Computed single-site and combined mutations in a minibinder against ribitol xylosyltransferase 1

The target is ribitol xylosyltransferase 1 (Laurasiatheria), an enzyme that adds xylose to the ribitol phosphate of a cell-surface glycan; the chain used may be one domain of it.

Target sequence: MLHNERPYLCNFLGTVYENSSRQALMNILKQDGNDKLCWVSAREQWQPQETNESLKNYQDALLQSDLTLCPVGVNTECYRIYEACSYGSIPVVEDTMAAGSCGNTSVYRNAPLQLLKSMGAPFIFIKNWNELPAVLEREKTLILQEKIQRRKMLLHWYQHFKTELKMRFTNILESSFLMNNKG

The site centers on a long target helix running from about Lys162 to Asn180. Its exposed face is largely greasy (Leu165, Phe169, Ile172, Leu173, Phe177), with Lys162, Lys166 and Glu174 adding charge. Tyr82, Tyr158 and Phe161 form a neighboring pocket, and loops around Trp46, Asn75 and Gly103 border the site.

The binder is a 73-residue minibinder: an extended N-terminal loop followed by two helices.

Starting sequence: FIDDLQPNPGASGEEIARFYRARDRFKREVEVIEVKMQAVLRSGAGAEEGLRRVRAELSRILTRWVPIYLKYQ

Predicted structure:
């Protein structure tokens, strides 16, 4: 898994709406022919986990791609960051500090990207998708060993991130147990 | 706290249903742990070993829960 040359430069799995940031992303990929080097699957609705074939294709795209594009959108694709981490595919994430189209308005969820950055997430952060061609050109210059090291760092970071979340859940729950014990 | 955990607001109806089933199972497991911990805290003698065992059970539950939670975020 981690040591193989992957056949796809990137993947983009998701719903493309007219005049959306995702349509702009597709246009950018076609600009230099990079769409031919990437696993692209456009869907009209979010239901791939409802069939075994769709789930397998999704997992295969993550396993066989160096990068996973995570655009901010109305639905689900910006939330594939953690699945990409588990398959060693480097998330390329839109770095917007505004309350974005990701739609999470809860207090601790309003800055999920800030938490990822503060914990040193080894992702590729871009300000806008016009930066993507430069990112892909740099990706093409990497030798396999550099890609392997990056995948290992990503998996190590992800294990640490899960441990941190586990600790936070533990602290909240144990505090709750003590409060309920008085009742 | 557990009742406040939500999936990605853009999740499909099936993903939402899967998340809430997983959350309900997690909640029931945590309720069992809470009962066990309160019983240990009441017992006095041997409480430290009992507490360690209950915390180990909670750790195993959370090791399983965190990846599931992240899958739906």
């Amino acid at each position: 898994m981690l040591h193989n040359e992957r056949p796809y430069l990137c993947n983009f799995l998701g719903t493309v709406y007219e005049n959306s940031s995702r349509q702009a992303l597709m246009n950018i990929l076609k600009q230099d022919g990079n769409d031919k080097l990437c696993w692209v699957s456009a869907r009209e609705q979010w239901q791939p986990q409802e069939t075994n074939e769709s789930l397998k294709n999704y997992q295969d795209a993550l396993l066989q791609s160096d990068l996973t594009l995570c655009p901010v959108g109305v639905n689900t694709e910006c939330y594939r960051i953690y699945e990409a981490c588990s398959y060693g595919s480097i998330p390329v994430v839109e770095d917007t500090m505004a309350a974005g189209s990701c739609g999470n308005t809860s207090v601790y969820r309003n800055a999920p990207l800030q938490l990822l950055k503060s914990m040193g997430a080894p992702f590729i952060f871009i300000k806008n998708w016009n930066e993507l061609p430069a990112v892909l050109e740099r990706e093409k210059t990497l030798i396999l060993q550099e890609k392997i090291q990056r995948r290992k760092m990503l998996l190590h970071w992800y294990q640490h991130f899960k441990t941190e979340l586990k600790m936070r859940f533990t602290n909240i729950l144990e505090s709750s147990f003590l409060m309920n014990n008085k009742g | 706290f557990i009742d406040d955990l939500q999936p990605n607001p853009g999740a499909s109806g099936e993903e939402i249903a899967r998340f809430y089933r997983a959350r309900d199972r997690f909640k029931r497991e945590v309720e069992v742990i809470e009962v066990k911990m309160q019983a240990v805290l009441r017992s006095g003698a041997g409480a430290e070993e009992g507490l360690r065992r209950v915390r180990a059970e909670l750790s195993r539950i959370l090791t399983r829960w965190v990846p599931i939670y992240l899958k739906y975020q």

Each round applies several mutations together to the parent sequence, meaning the best design so far. Structures and binding changes alike come from a model's confidence in the predicted interface; nothing here is measured.

1. Round 1 combines Asn8 to Gln, Glu34 to Asp and Leu70 to Asn. In the parent sequence, loop residue Asn8 packs against target Tyr79. Glu34, on helix 1, packs on Phe177 and hydrogen-bonds to Asn180. Leu70, near the end of helix 2, fills the pocket formed by Tyr82, Tyr158, Phe161, Lys162 and Leu165. With all three in place, predicted binding falls sharply, and the parent sequence stands. The model settles on no reliable placement, so the new contacts cannot be read. Polar Asn70 is probably ill suited to a greasy pocket, though the round does not isolate it.

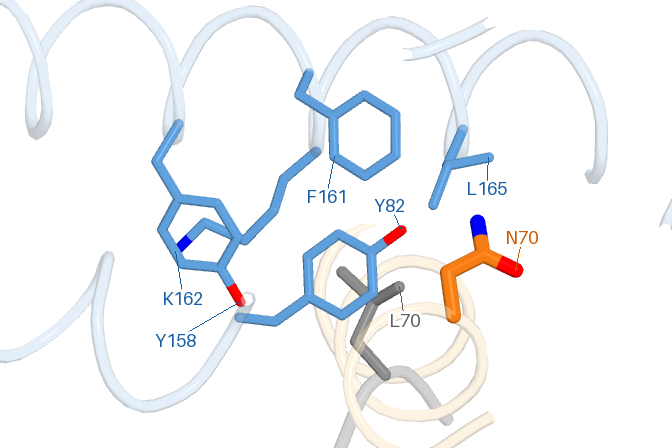
Leu70 to Asn near target Tyr82, Tyr158, Phe161, Lys162 and Leu165, with the variant laid onto the earlier pose (old side chain gray, new orange, target blue). In every panel, a dashed line is a polar contact in that particular model; the discussion ignores those that don't recur across predictions.

2. Round 2 combines Met37 to Phe, Thr63 to Asp and Val66 to Ile. Met37 (helix 1) packs on target Phe177. On helix 2, Thr63 hydrogen-bonds to Lys166, and Val66 lies against Lys162, Leu165, Lys166 and Phe169. Mutant against parent sequence, the predicted result is better, and all three mutations are carried forward. Phe37 now also reaches Glu174 and Leu178, Asp63 forms a salt bridge with Lys166, and Ile66 keeps all its neighbors but Lys162. Opposite charges at Asp63 and a larger greasy surface at Phe37 plausibly help, but their shares cannot be separated.

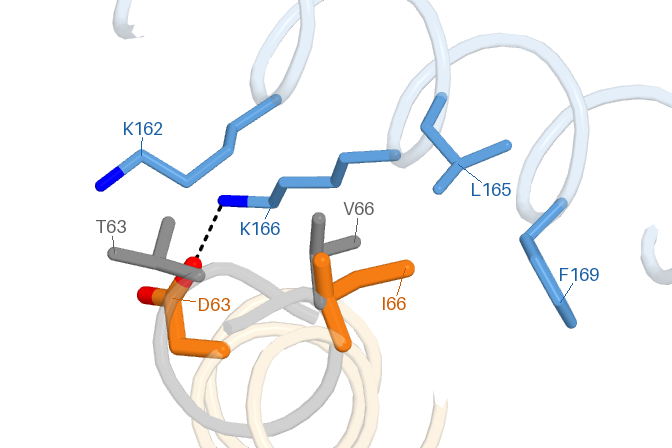
Val66 to Ile and Thr63 to Asp beside target Lys162, Leu165, Lys166 and Phe169.

3. Round 3 combines Gln38 to Ser, Leu70 to Val and Gln73 to Tyr. The Gln38 side chain hydrogen-bonds to the backbone of target Phe177 and packs on Asn181. Leu70 sits in its pocket. Gln73, at the C-terminus, pairs backbone to backbone with Cys78, hydrogen-bonds to Ser101 and touches Cys102 and Gly103. Against the parent sequence, the trio likely loses on binding, by a wide margin, and is dropped. The binder shifts: Ser38 reaches only Asn181, Val70 keeps Tyr82 and Phe161 but not Lys162 or Leu165, and Tyr73 moves to Pro112. Valine is probably too short to fill the space leucine occupies.

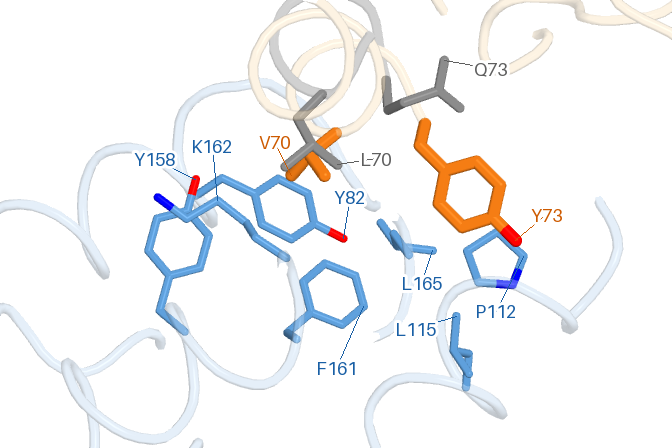
Leu70 to Val and Gln73 to Tyr near target residues including Tyr82, Pro112, Phe161 and Leu165.

4. Round 4 combines Pro9 to Gly, Tyr69 to Arg and Leu70 to Phe. Loop residue Pro9 packs on target Ala99 and Gly100, Tyr69 (helix 2) on Gly103 and Phe169, and Leu70 in its pocket. Versus the parent sequence, the triple mutant is predicted to bind far worse, so the parent is unchanged. Gly9 only grazes Asn75, Arg69 finds no lasting partner, and Phe70 loses Lys162. Phe1 and Leu5 also lose contacts. The bulkier ring at position 70 may fit the pocket less well than leucine.

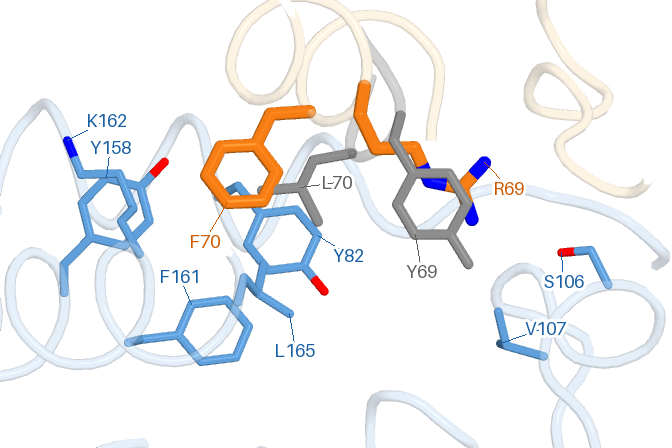
Leu70 to Phe and Tyr69 to Arg near target residues including Tyr82, Val107, Phe161 and Leu165.

5. Round 5 combines Gln6 to Tyr, Leu58 to Met and Ile66 to Lys. Gln6, in the loop, has no lasting contact. Leu58 (helix 2) grazes target Thr170, Leu173, Glu174 and Phe177, while Ile66 packs on Leu165, Lys166 and Phe169. Basically, the set pushes predicted binding steeply downward, and none of it is kept. The binder adopts a different pose: Tyr6 still touches nothing lasting, Met58 packs on Phe169 and Leu173, and Lys66 sits by Asn180 and Asn181, hydrogen-bonding to the Asn180 backbone. A positive charge in Ile66's old place would be unwelcome, among greasy residues and close to Lys166.

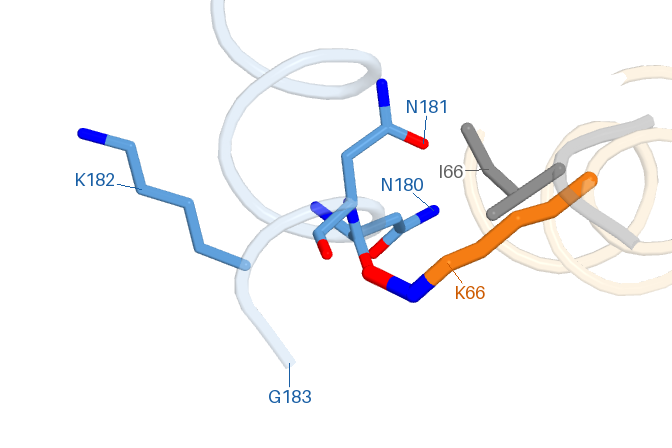
Ile66 to Lys near target Asn180, Asn181, Lys182 and Gly183, with the old binder laid onto the new pose.

6. Round 6 combines Ile2 to Ala, Arg42 to Thr and Tyr69 to Gln. Ile2 (loop) packs on target Leu173, Arg42 (helix 1) brushes Asn181, and Tyr69 packs on Gly103 and Phe169. Swap in these three and the result is, by prediction, a much weaker binder; the parent sequence stays. Ala2 and Thr42 make no steady contact, and Gln69 keeps only Phe169. The pose shifts, and Asn8 loses its hydrogen bonds to Asn75 and the Thr76 backbone. Less greasy surface at positions 2 and 69 is one plausible cause.

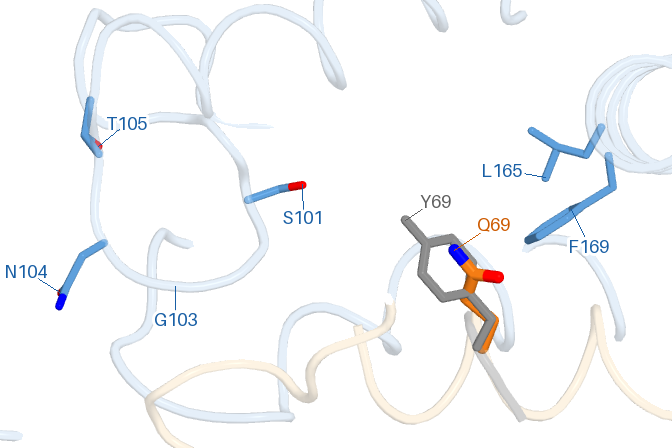
Tyr69 to Gln near target Ser101, Gly103, Asn104, Thr105, Leu165 and Phe169.

7. Round 7 combines Ile33 to Val, Gln38 to Phe and Tyr69 to Lys. Ile33 (helix 1) packs on target Phe177. Gln38 hydrogen-bonds to the Phe177 backbone and packs on Asn181, and Tyr69 covers Gly103 and Phe169. With this set in place, predicted binding drops heavily, and the set is discarded. Val33 still packs on Phe177, Phe38 covers Phe177 and Asn181 without the hydrogen bond, and Lys69 touches Leu165 and Phe169. The pose shifts, costing Phe1 and Leu5 some contacts. The surviving local contacts do not account for so large a fall.

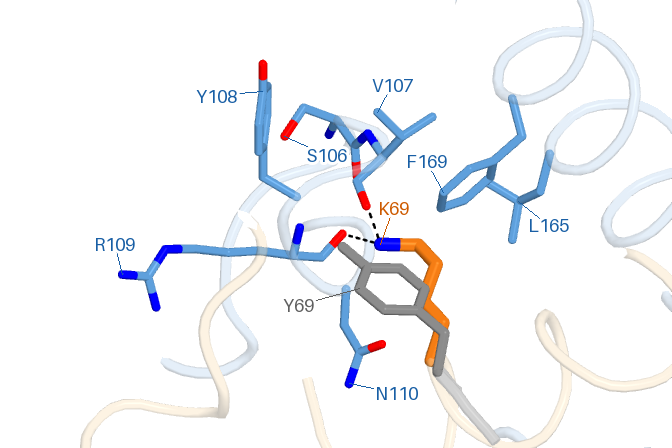
Tyr69 to Lys near target residues including Val107, Arg109, Leu165 and Phe169.

8. Round 8 combines Leu5 to Met, Ala11 to Phe and Glu14 to Arg. Leu5 (loop) packs on target Phe169, while Ala11, late in the loop, and Glu14, early in helix 1, have no steady partner. Mutant against parent sequence, the predicted outcome is better, and all three changes join the parent. Met5 keeps Phe169, Phe11 gains Tyr79, and Arg14 still touches nothing lasting. Phe1 loses Thr105, and Gln73 its hydrogen bond to Ser101. The new aromatic contact at Phe11 is a reasonable source of the gain, but the round does not isolate it.

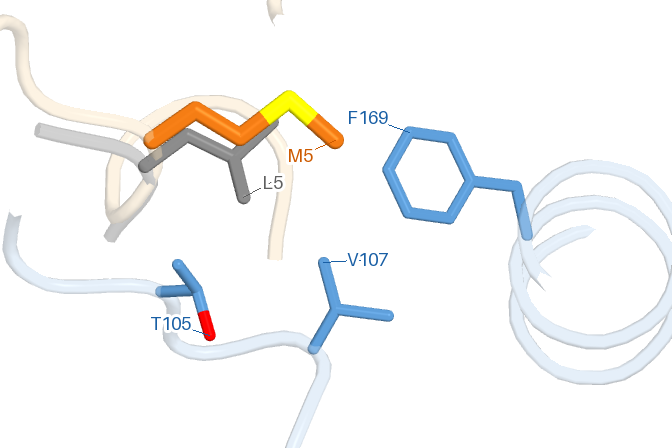
Leu5 to Met near target Thr105, Val107 and Phe169.

9. Round 9 combines Met5 to Leu, Gln6 to His and Ser59 to Tyr. Met5 packs on target Phe169, Gln6 brushes Asn104, and Ser59 (helix 2) hydrogen-bonds to Lys166. Against the parent sequence, the trio likely ties on binding, so nothing is carried forward. Leu5 keeps Phe169, His6 loses its light touch, and Tyr59 packs on Lys166, Met167 and Thr170. The broader ring contact may offset the lost hydrogen bond.

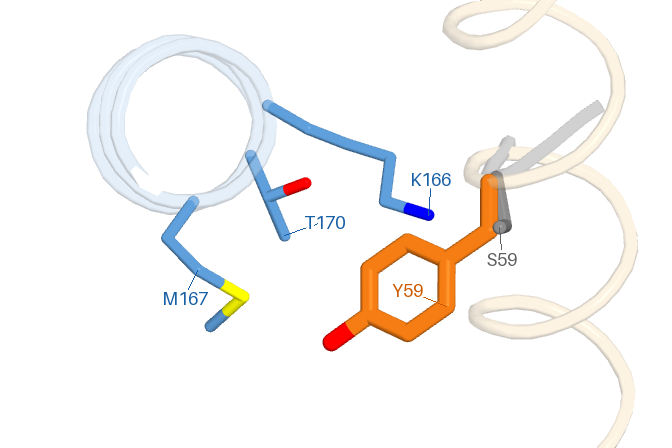
Ser59 to Tyr near target Lys166, Met167 and Thr170.

10. Round 10 combines Leu70 to Tyr, Lys71 to Leu and Gln73 to His. Leu70 fills its five-residue pocket, Lys71 grazes target Tyr79, and Gln73 pairs backbone to backbone with Cys78. Versus the parent sequence, the combination is predicted to bind far worse, and it is set aside. Tyr70 loses Tyr158 and Lys162, Leu71 packs on Tyr79, and His73 only skims Asn75, Cys78 and Pro112. Contacts from Ile2 and Ser12 also vanish. Tyrosine is larger and more polar than leucine, which probably suits this pocket poorly.

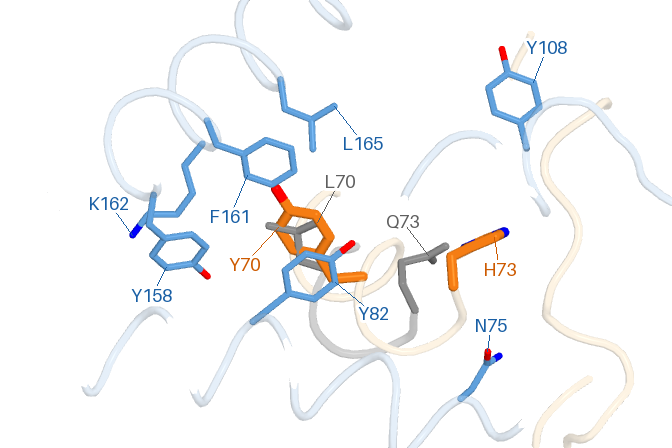
Leu70 to Tyr and Gln73 to His near target residues including Asn75, Tyr82, Tyr158 and Leu165.

11. Round 11 combines Phe1 to Met, Leu41 to Phe and Tyr69 to Arg. Phe1 packs on target Phe169, Ile172 and Leu173, Leu41 (helix 1) grazes Leu178 and Asn181, and Tyr69 packs on Phe169. Basically, the set pushes predicted binding nowhere, and the parent sequence is retained. Met1 keeps Ile172 and Leu173, Phe41 packs more firmly on Leu178, and Arg69 only skims Asn104, Thr105 and Phe169. Ile2 loses Leu173. Methionine is also greasy, so it may replace much of what Phe1 offers.

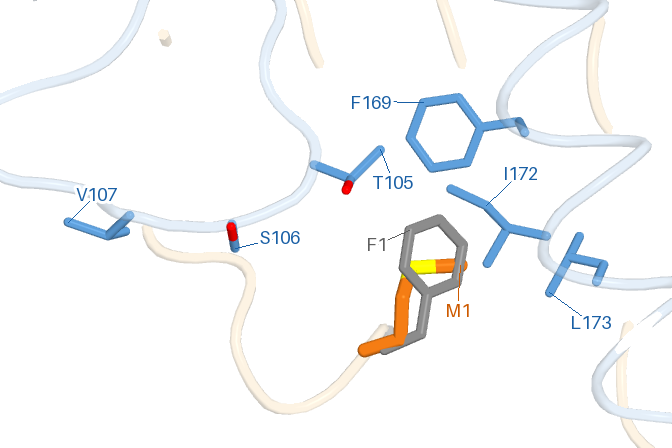
Phe1 to Met near target residues including Thr105, Phe169, Ile172 and Leu173.

12. Round 12 combines Phe1 to Tyr, Leu41 to Gln and Lys71 to Ile. Phe1 lies on target Phe169, Ile172 and Leu173, Leu41 grazes Leu178 and Asn181, and Lys71 grazes Tyr79. Swap in these mutations and the design is, by prediction, a weaker binder; none is adopted. Tyr1 loses Leu173, Gln41 barely meets Leu178, and Ile71 brushes Tyr79 and Glu83. Added polarity at positions 1 and 41, beside greasy target residues, is a likely but unseparated cause.

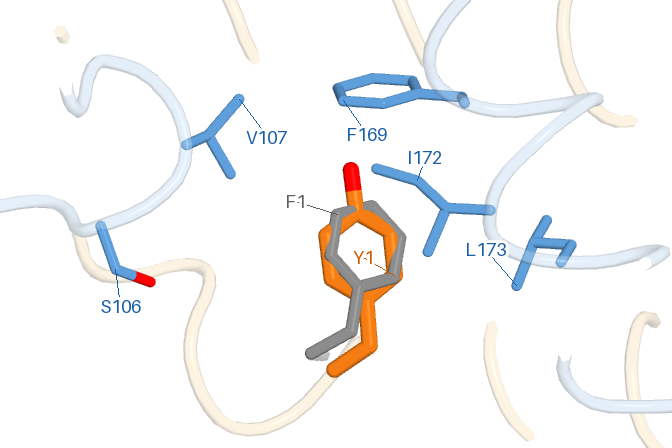
Phe1 to Tyr near target residues including Val107, Phe169, Ile172 and Leu173.

13. Round 13 combines Tyr20 to Glu, Glu34 to Arg and Trp65 to Phe. Tyr20 (helix 1) has no steady contact, Glu34 packs on target Phe177 and hydrogen-bonds to Asn180, and Trp65 (helix 2) packs on Phe169. With the three in place, predicted binding stays level, and the parent sequence continues. Glu20 remains free, Arg34 keeps Phe177 but loses the hydrogen bond, and Phe65 no longer reaches Phe169. Tyr69 gains Leu165, which may partly compensate.

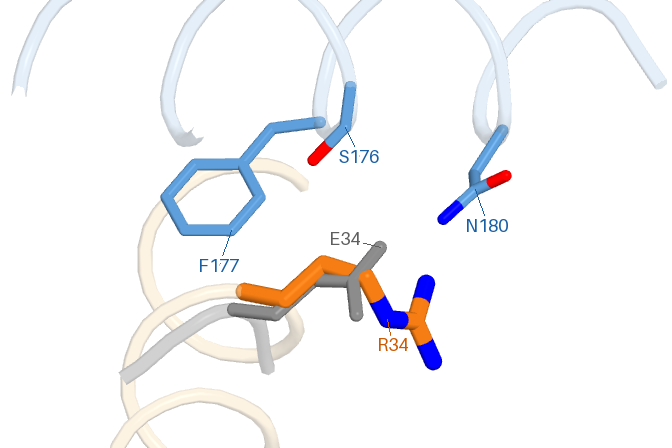
Glu34 to Arg near target Ser176, Phe177 and Asn180.

14. Round 14 combines Ile33 to Leu, Gln38 to Arg and Ser59 to His. Ile33 packs on target Phe177, Gln38 hydrogen-bonds to the Phe177 backbone and touches Asn181, and Ser59 hydrogen-bonds to Lys166. Mutant against parent sequence, the predicted result is equivalent, so the parent does not change. Leu33 keeps Phe177, Arg38 only grazes Asn181, and His59 packs on Lys166, Met167 and Thr170 while hydrogen-bonding to Thr170. The richer contacts at His59 may balance the loss at position 38.

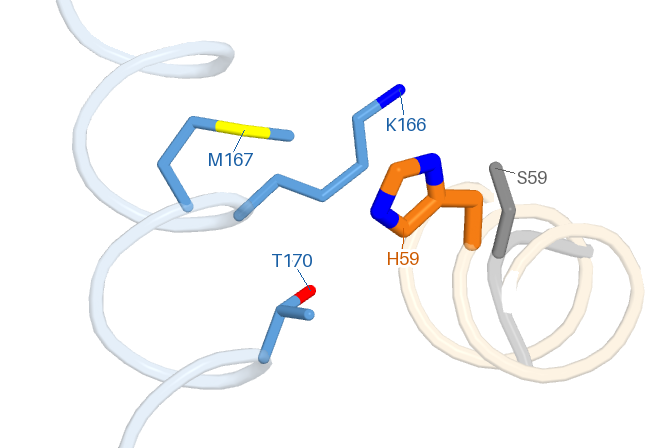
Ser59 to His near target Lys166, Met167 and Thr170.

15. Round 15 combines Asn8 to Ala, Asp63 to Gln and Tyr69 to Gln. Asn8 hydrogen-bonds to target Asn75 and the Thr76 backbone, Asp63 forms its salt bridge with Lys166, and Tyr69 packs on Phe169. Against the parent sequence, this trio likely loses on binding, and heavily; it is rejected. The model again gives no trustworthy placement, so no new contacts can be described. Ala8 cannot form side-chain hydrogen bonds and Gln63 carries no charge, so both losses may contribute.

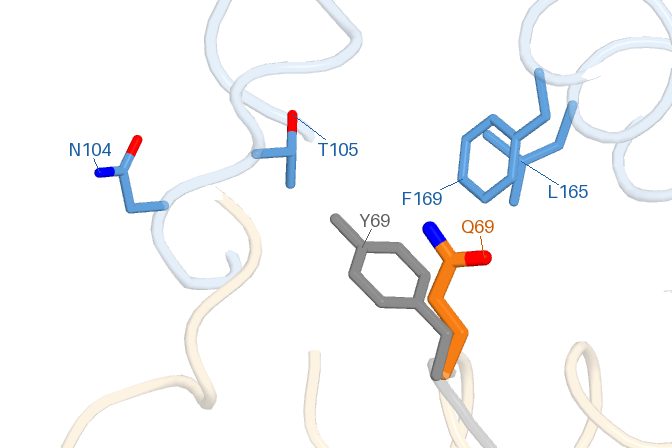
Tyr69 to Gln near target Asn104, Thr105, Leu165 and Phe169, with the variant laid onto the earlier pose.

16. Round 16 combines Met5 to Pro, Gln6 to Asp and Ile33 to Val. Met5 packs on target Phe169, Gln6 brushes Asn104, and Ile33 packs on Phe177. Versus the parent sequence, the variant is predicted to bind equally well, and the parent is kept. Pro5 and Asp6 make no steady contact, while Val33 holds Phe177. Ile2 loses Leu173, but Pro9 gains Asn75 and Tyr69 gains Leu165. These small gains may cover the losses.

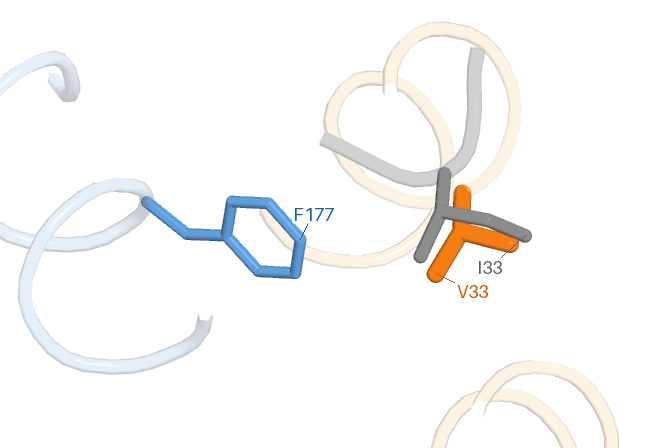
Ile33 to Val near target Phe177.

17. Round 17 combines Gln6 to Lys, Glu15 to Gln and Asp24 to Arg. Gln6 brushes target Asn104, Glu15 (helix 1) grazes Trp46, and Asp24, farther along that helix, has no lasting contact. Basically, the set moves predicted binding neither up nor down, and it is not carried forward. Lys6 and Arg24 find no steady partner, while Gln15 packs on Glu50. These positions contribute little contact to begin with, which probably explains the tolerance.

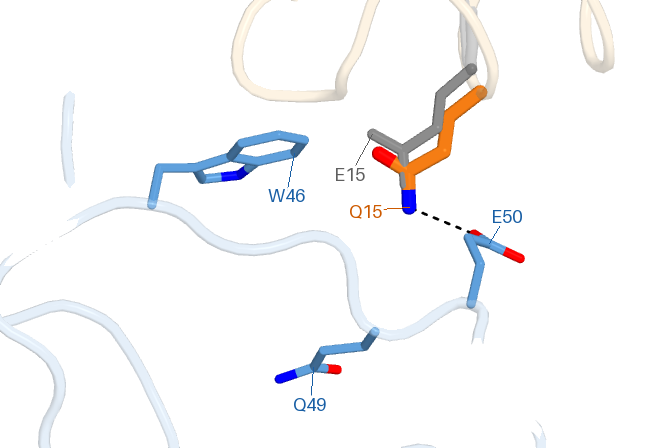
Glu15 to Gln near target Trp46, Gln49 and Glu50.

18. Round 18 combines Phe37 to Leu, Leu62 to Asn and Ile66 to Leu. Phe37 packs on target Glu174, Phe177 and Leu178, Leu62 (helix 2) on Lys166, Phe169 and Thr170, and Ile66 on Leu165, Lys166 and Phe169. Swap in the three and the outcome is, by prediction, a weaker binder, so the parent sequence stays. Leu37 keeps only Phe177, Asn62 trades its packing for a hydrogen bond to Thr170, and Leu66 retains its neighbors and adds Lys162. Lost greasy contact at positions 37 and 62 is the likelier cause.

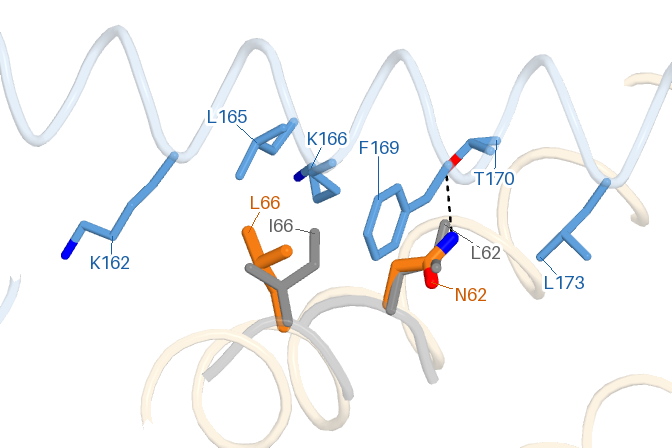
Ile66 to Leu and Leu62 to Asn near target residues including Leu165, Lys166, Phe169 and Thr170.

The best design overall is the one from round 8, carrying Leu5 to Met, Ala11 to Phe, Glu14 to Arg, Met37 to Phe, Thr63 to Asp and Val66 to Ile. It is predicted to bind far better than the starting design, with a confidently modelled interface.

Final sequence: FIDDMQPNPGFSGREIARFYRARDRFKREVEVIEVKFQAVLRSGAGAEEGLRRVRAELSRILDRWIPIYLKYQ

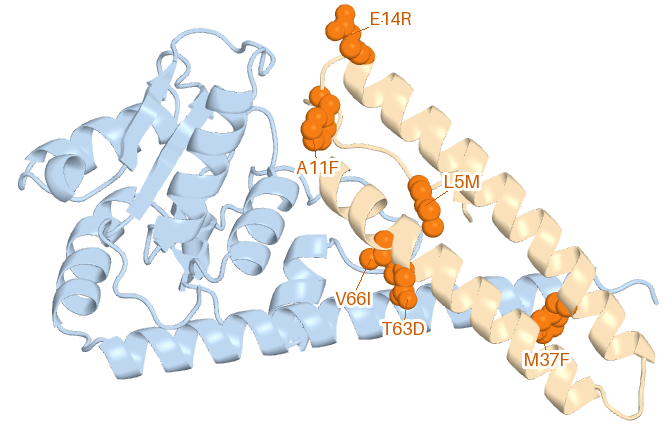
The whole final complex, target pale blue and binder pale orange, with side chains that differ from the start as orange spheres.

What this target wants from a binder is, first, greasy side chains along its long helix. The predictions favor leucine at position 70: asparagine, valine, phenylalanine and tyrosine all appear in sets that fall far, though never alone. Positions 62 and 66 also suit greasy residues, with lysine at 66 the change to avoid. Phenylalanine at 37 reaches further than methionine or leucine, and position 1 accepts phenylalanine or methionine.

Second, the predictions favor charge and polarity where the target offers a partner. Asp63 opposite Lys166 belongs to an improving set, and its loss to a failing one. Asn8 is best left alone, since both sets that replace it lose any reliable pose. Position 59 tolerates serine, tyrosine or histidine.

Other positions are more forgiving. Leucine, methionine and proline at position 5 give level results in the latest parent, so Met5 is not clearly behind the round 8 gain; Phe11 is the more visible addition, though untested alone. Position 33 accepts similar greasy residues in level sets, and position 6 varies freely in three of them. Position 69 is unresolved: arginine appears in both a failing and a level set, while glutamine and lysine appear only in failing ones.